Scientist: The target is a bacterial thioesterase superfamily protein, possibly a single domain of it: MSRKAYFSSPSGCPAPLCHTVERTVRFEEVDPMNIVWHGRYPGYFEDGRVALGDMYGIGYMDLYKYKIAAPIKKMQVDYIKPLHFGETFSIETMLHWTEAARMNYEFIIRNSDGEKTTTGCTVQLFVQDGELMMYQPDFFAEMCLKWKENSLSPLRPASR

The starting design is a 63-residue minibinder: EKLKEKLKGKKADDKVVEPVVKIGKELGYEVEVTYDEDDDTINVRFRKDGETIVFLFADLSFL

Where do they meet?

Colleague: The binder's third strand lies against target residues E99, A100, R102, L125, M134 and Y135, with backbone hydrogen bonding between binder L56 and target M134. Binder D39, T41 and R45 add polar contacts, and the tail reaches target P71, V127 and L132. All structures and outcomes here come from prediction and may not reflect real binding.

Scientist: Each trial edits the best binder so far, the incumbent. What does V54I do in the third strand?

Colleague: It ranks about level. Isoleucine rests against target E99 and A100 just as valine does, so the extra carbon seems to add little. Valine stays.

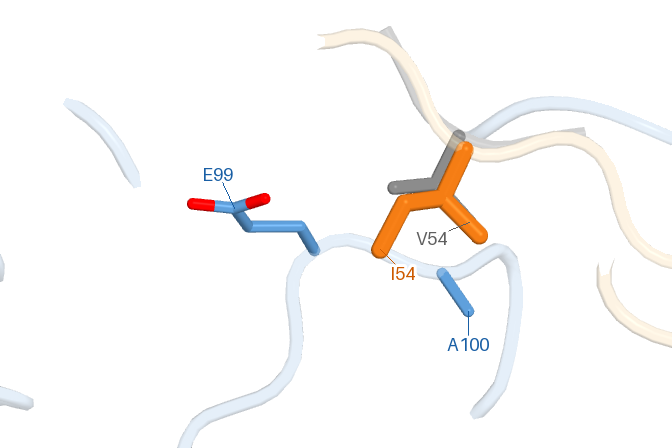
V54I beside target E99 and A100, with the old side chain gray, the new one orange and the target's residues blue. Throughout, dashed lines are the polar contacts of just the one model drawn; a bond that most other predictions lack is treated as absent in the text.

Scientist: And L56W, in the same strand?

Colleague: It ranks lower. Besides its backbone bonding, leucine fits against target R102 and L125. With tryptophan the binder cannot be placed reliably, perhaps because the ring is too bulky for that space.

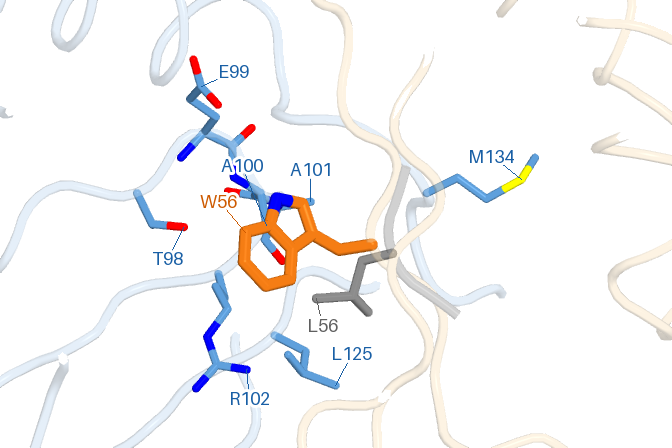
L56W overlaid on the earlier design's pose, with target E99, R102, L125 and M134.

Scientist: What about the loop edit A12D?

Colleague: Predicted affinity holds steady. Alanine touches target L132 and M134, whereas aspartate finds no lasting partner. New contacts elsewhere, including binder L56 with target L132, may compensate. The edit is not kept.

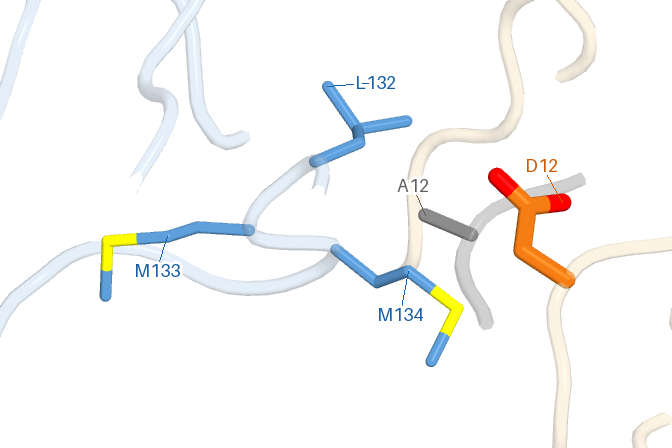
A12D with target L132, M133 and M134.

Scientist: What does K4S do in the binder's first helix?

Colleague: The ranking hardly moves, so lysine stays. Serine gives up the contact with target Y135, and binder A12 and D39 shed some packing while L56 and L63 gain some. The long side chain looks dispensable.

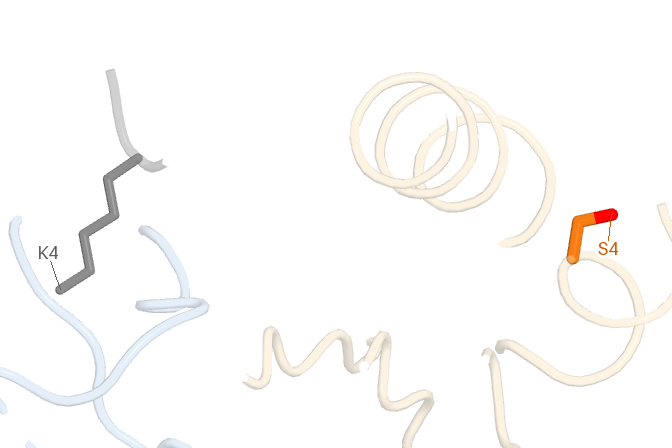
K4S, with the old binder overlaid on the new pose and no target residue near enough to draw.

Scientist: How does K10L fare, in the loop after that helix?

Colleague: Predicted affinity increases, making this the incumbent. Both residues only graze target M134, so direct contact does not explain it. The tail shifts slightly: binder L60 gains target E131, and binder L63 trades target V127 for P71.

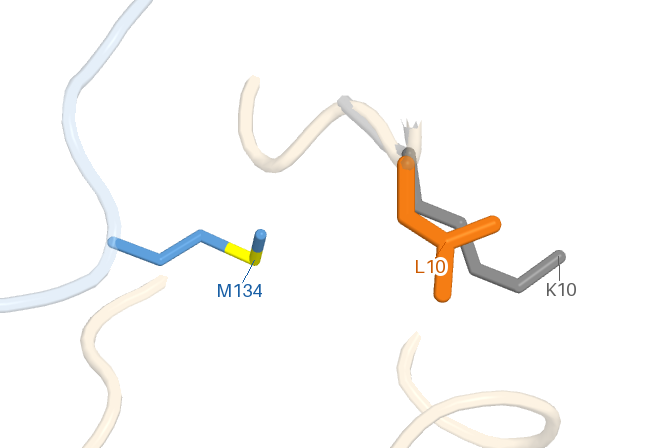
K10L near target M134.

Scientist: Back in the third strand, what about F55H?

Colleague: The modelled interface deteriorates sharply. Phenylalanine lies against target M134 and Y135, but with histidine no dependable arrangement emerges. A more polar ring may be a poor match for those largely nonpolar neighbours.

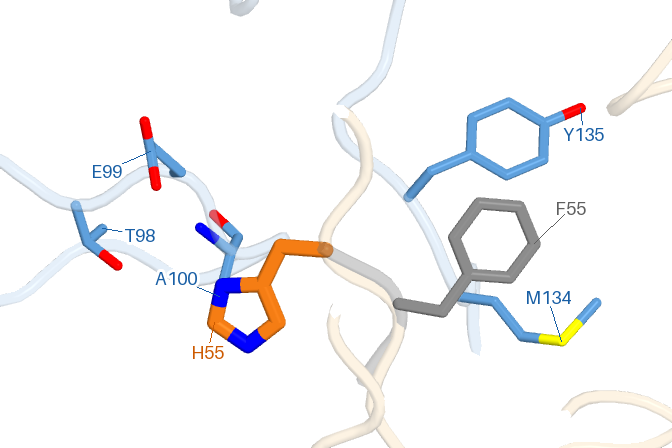
F55H overlaid on the earlier design's pose, with target A100, M134 and Y135.

Scientist: And F62L, in the tail?

Colleague: It ties with the incumbent and is not adopted. Phenylalanine spans target P71, I72, K73 and L125, and leucine holds none of them steadily. Binder L60 picks up target V127, which may offset the loss.

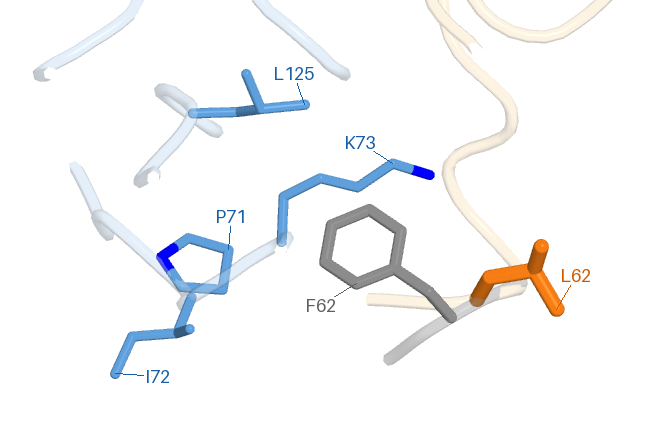
F62L with target P71, I72, K73 and L125.

Scientist: What happens with L56T+L63M?

Colleague: This is expected to be a much weaker binder. The incumbent's L56 meets target R102, L125 and M134, and its L63 meets target P71, but the variant's placement is uncertain. Short, polar threonine could be the problem, though the edits cannot be separated.

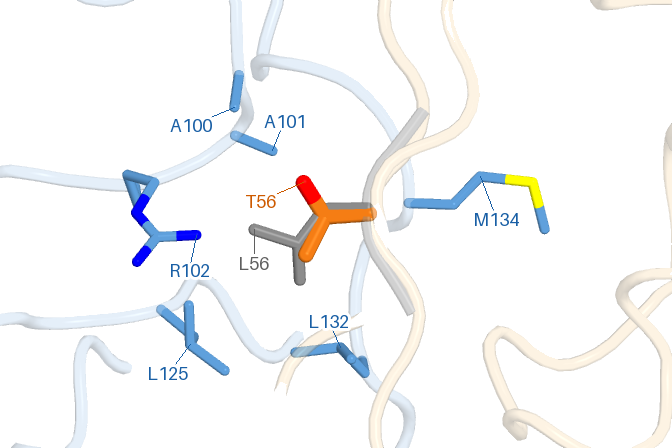
L56T with target R102, L125, L132 and M134.

Scientist: How about F55Y?

Colleague: The modelled interface is about as good as before. Tyrosine keeps the contacts with target M134 and Y135, and binder K4 gains a salt bridge to target D138. The hydroxyl is tolerated without evident benefit, so phenylalanine remains.

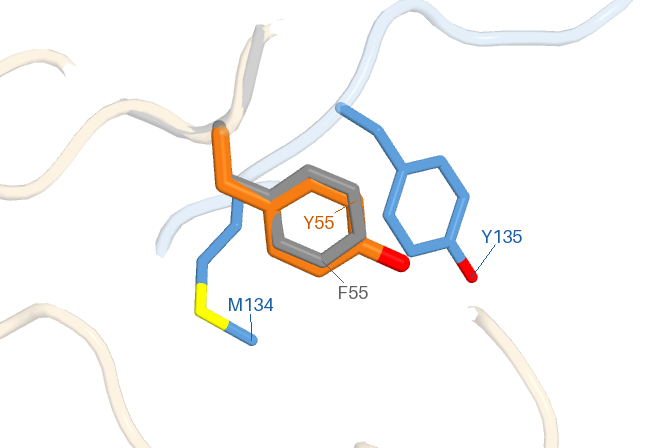
F55Y with target M134 and Y135.

Scientist: What comes of L56W+F57L, side by side in that strand?

Colleague: Predicted affinity decreases steeply. The edits replace the leucine against target R102 and L125 and the ring against target M134, and the resulting pose is unreliable. L56W already ranks lower by itself, so it may contribute.

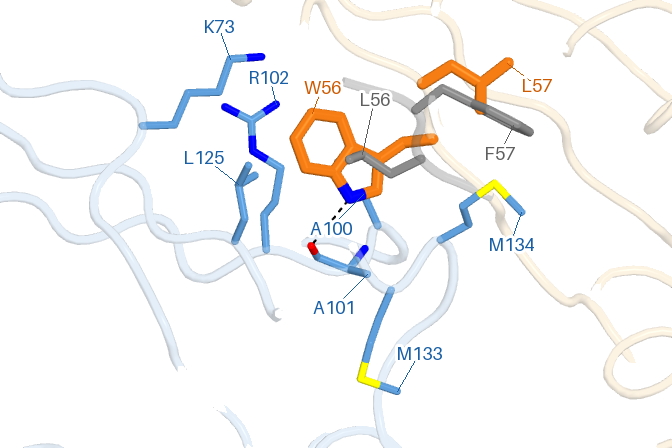
L56W+F57L with target R102, L125, M133 and M134.

Scientist: And F57L alone?

Colleague: It ranks far lower, again without a trustworthy pose. Leucine is hydrophobic too, so the inference is that target M134 needs the size or flat face of phenylalanine. Methionine often packs well against aromatic rings.

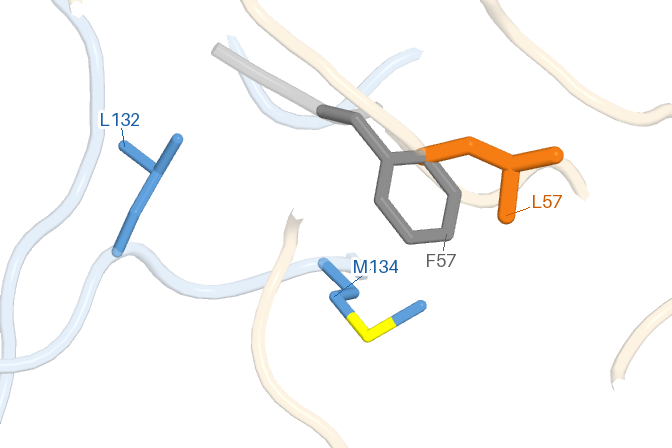
F57L with target L132 and M134.

Scientist: What does L56V do?

Colleague: The modelled interface deteriorates. Valine keeps the backbone bonding to target M134 but touches target A101 instead of R102 and L125, and binder F62 loses target P71 and L125. With valine apparently too short and tryptophan too large, leucine seems the right size.

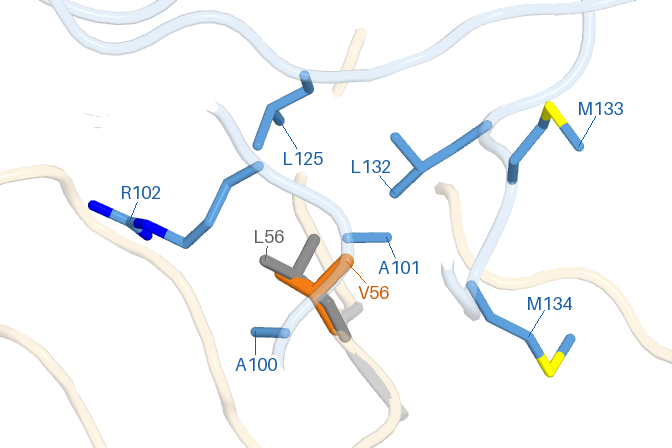
L56V with target A101, R102, L125 and M134.

Scientist: What about D39Q+T41Y, in a loop and the second strand?

Colleague: Predicted affinity decreases a great deal. Binder D39 leans on target K74 and forms a salt bridge to target R102, which also hydrogen bonds with binder T41. The variant has no clear docking position. Lost charge or added bulk could each be responsible.

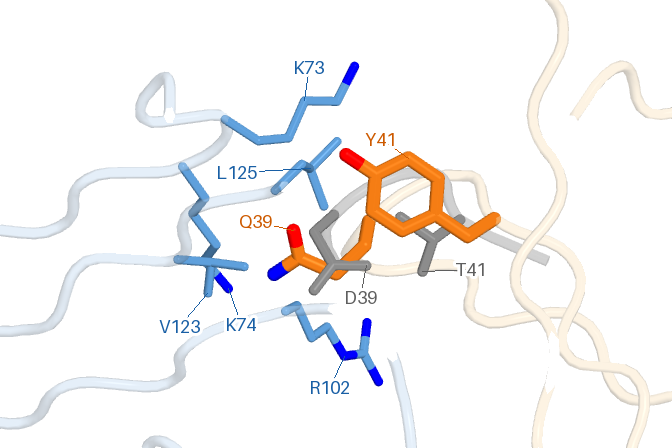
D39Q+T41Y with target K73, K74 and R102.

Scientist: And L60R, in the tail?

Colleague: The rank is essentially unchanged. Leucine's packing against target E131 and L132 gives way to a salt bridge with E131, while binder L63 leaves target P71. It looks like an even trade, and leucine stays.

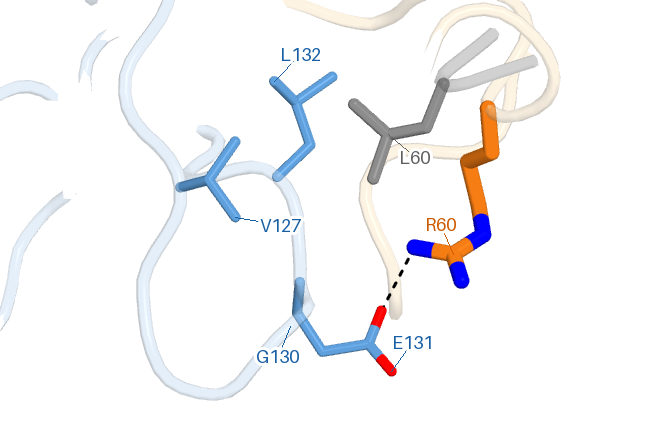
L60R with target V127, E131 and L132.

Scientist: How does A12N compare?

Colleague: It is expected to bind about as well, so the incumbent stands. Asparagine keeps alanine's contact with target L132 but not M134, and binder F55 loses M134 too. As with aspartate, position 12 appears forgiving.

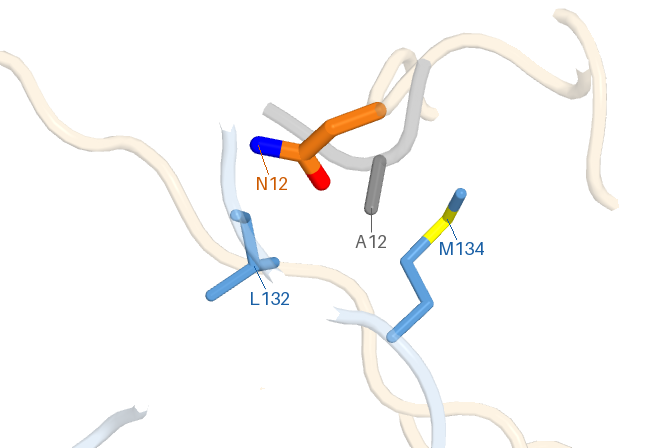
A12N with target L132 and M134.

Scientist: What about its neighbour, with K11R?

Colleague: Predicted affinity stays much the same. Arginine touches target E131 as lysine does and adds a salt bridge, but that pairing seems worth little here, as with L60R. The edit is dropped.

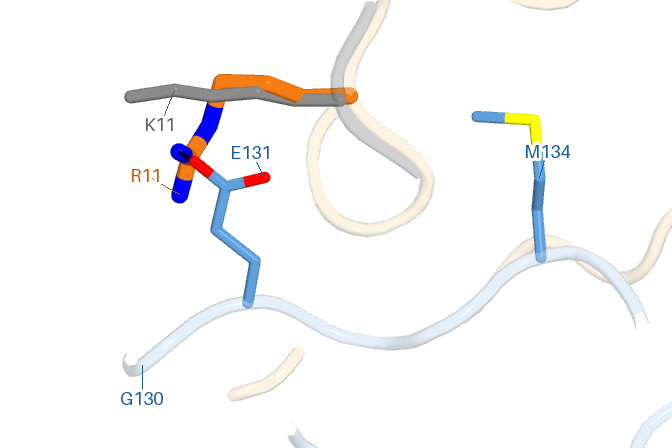
K11R with target G130, E131 and M134.

Scientist: What does T34D+N43E do, in the first and second strands?

Colleague: The modelled interface improves, and both edits join the incumbent. Binder position 34 has no lasting target contact before or after. N43 only brushes target A100, whereas E43 packs against it and forms a salt bridge with target R102. That is a plausible explanation, but neither edit appears alone.

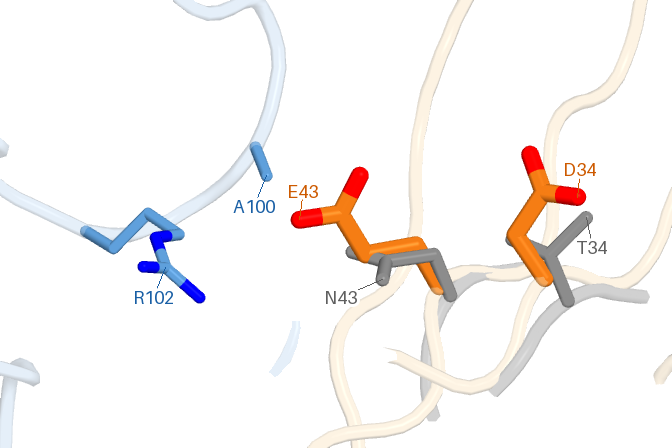
T34D+N43E with target A100 and R102.

Scientist: And F55A?

Colleague: It ranks far higher and is kept. Alanine retains target Y135 but releases M134. Binder I53 now reaches target Y135, binder L56 gains target A101, and binder L63 moves from target P71 to V127, while binder T52 loses target E99. Perhaps a small nonpolar residue lets the strand settle more snugly, while the phenylalanine and tyrosine rings are merely tolerated and histidine's polar ring is not.

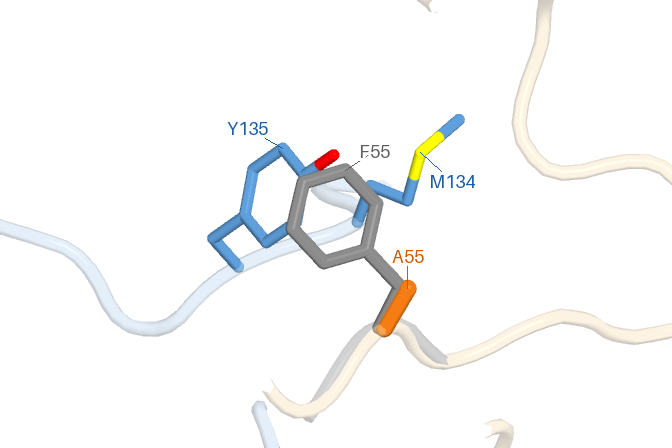
F55A with target M134 and Y135.

Scientist: Which design is best overall?

Colleague: The one carrying K10L+T34D+N43E+F55A, which ranks far above the start and has a confidently predicted interface: EKLKEKLKGLKADDKVVEPVVKIGKELGYEVEVDYDEDDDTIEVRFRKDGETIVALFADLSFL

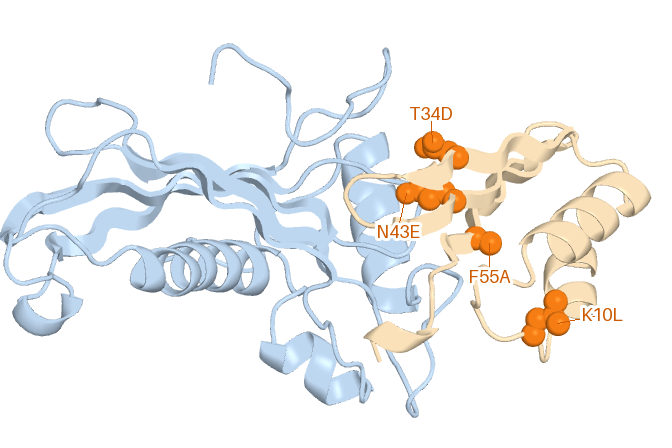
The whole final complex, with the target pale blue, the binder pale orange and side chains that differ from the start as orange spheres.

Scientist: So what does this target want from a binder?

Colleague: The predictions favor a strand that hydrogen bonds to the backbone of target M134 and carries well-sized nonpolar side chains. That means alanine at binder position 55 against target Y135, leucine at 56 against target A101, R102, L125 and L132, and phenylalanine at 57 against target M134.

Around target R102 they favor keeping binder D39 and T41, with E43 nearby. E43 comes paired with D34, though, and its salt bridge does not persist in the final model. The unexplained gain from binder L10 is also worth keeping.

Binder positions 4, 11, 12, 54, 60 and 62 tolerate the substitutions tried, and extra salt bridges to target E131 bring no clear predicted gain. The changes to avoid in the binder are histidine at 55, a bulkier or shorter residue at 56, leucine at 57, and D39Q+T41Y together.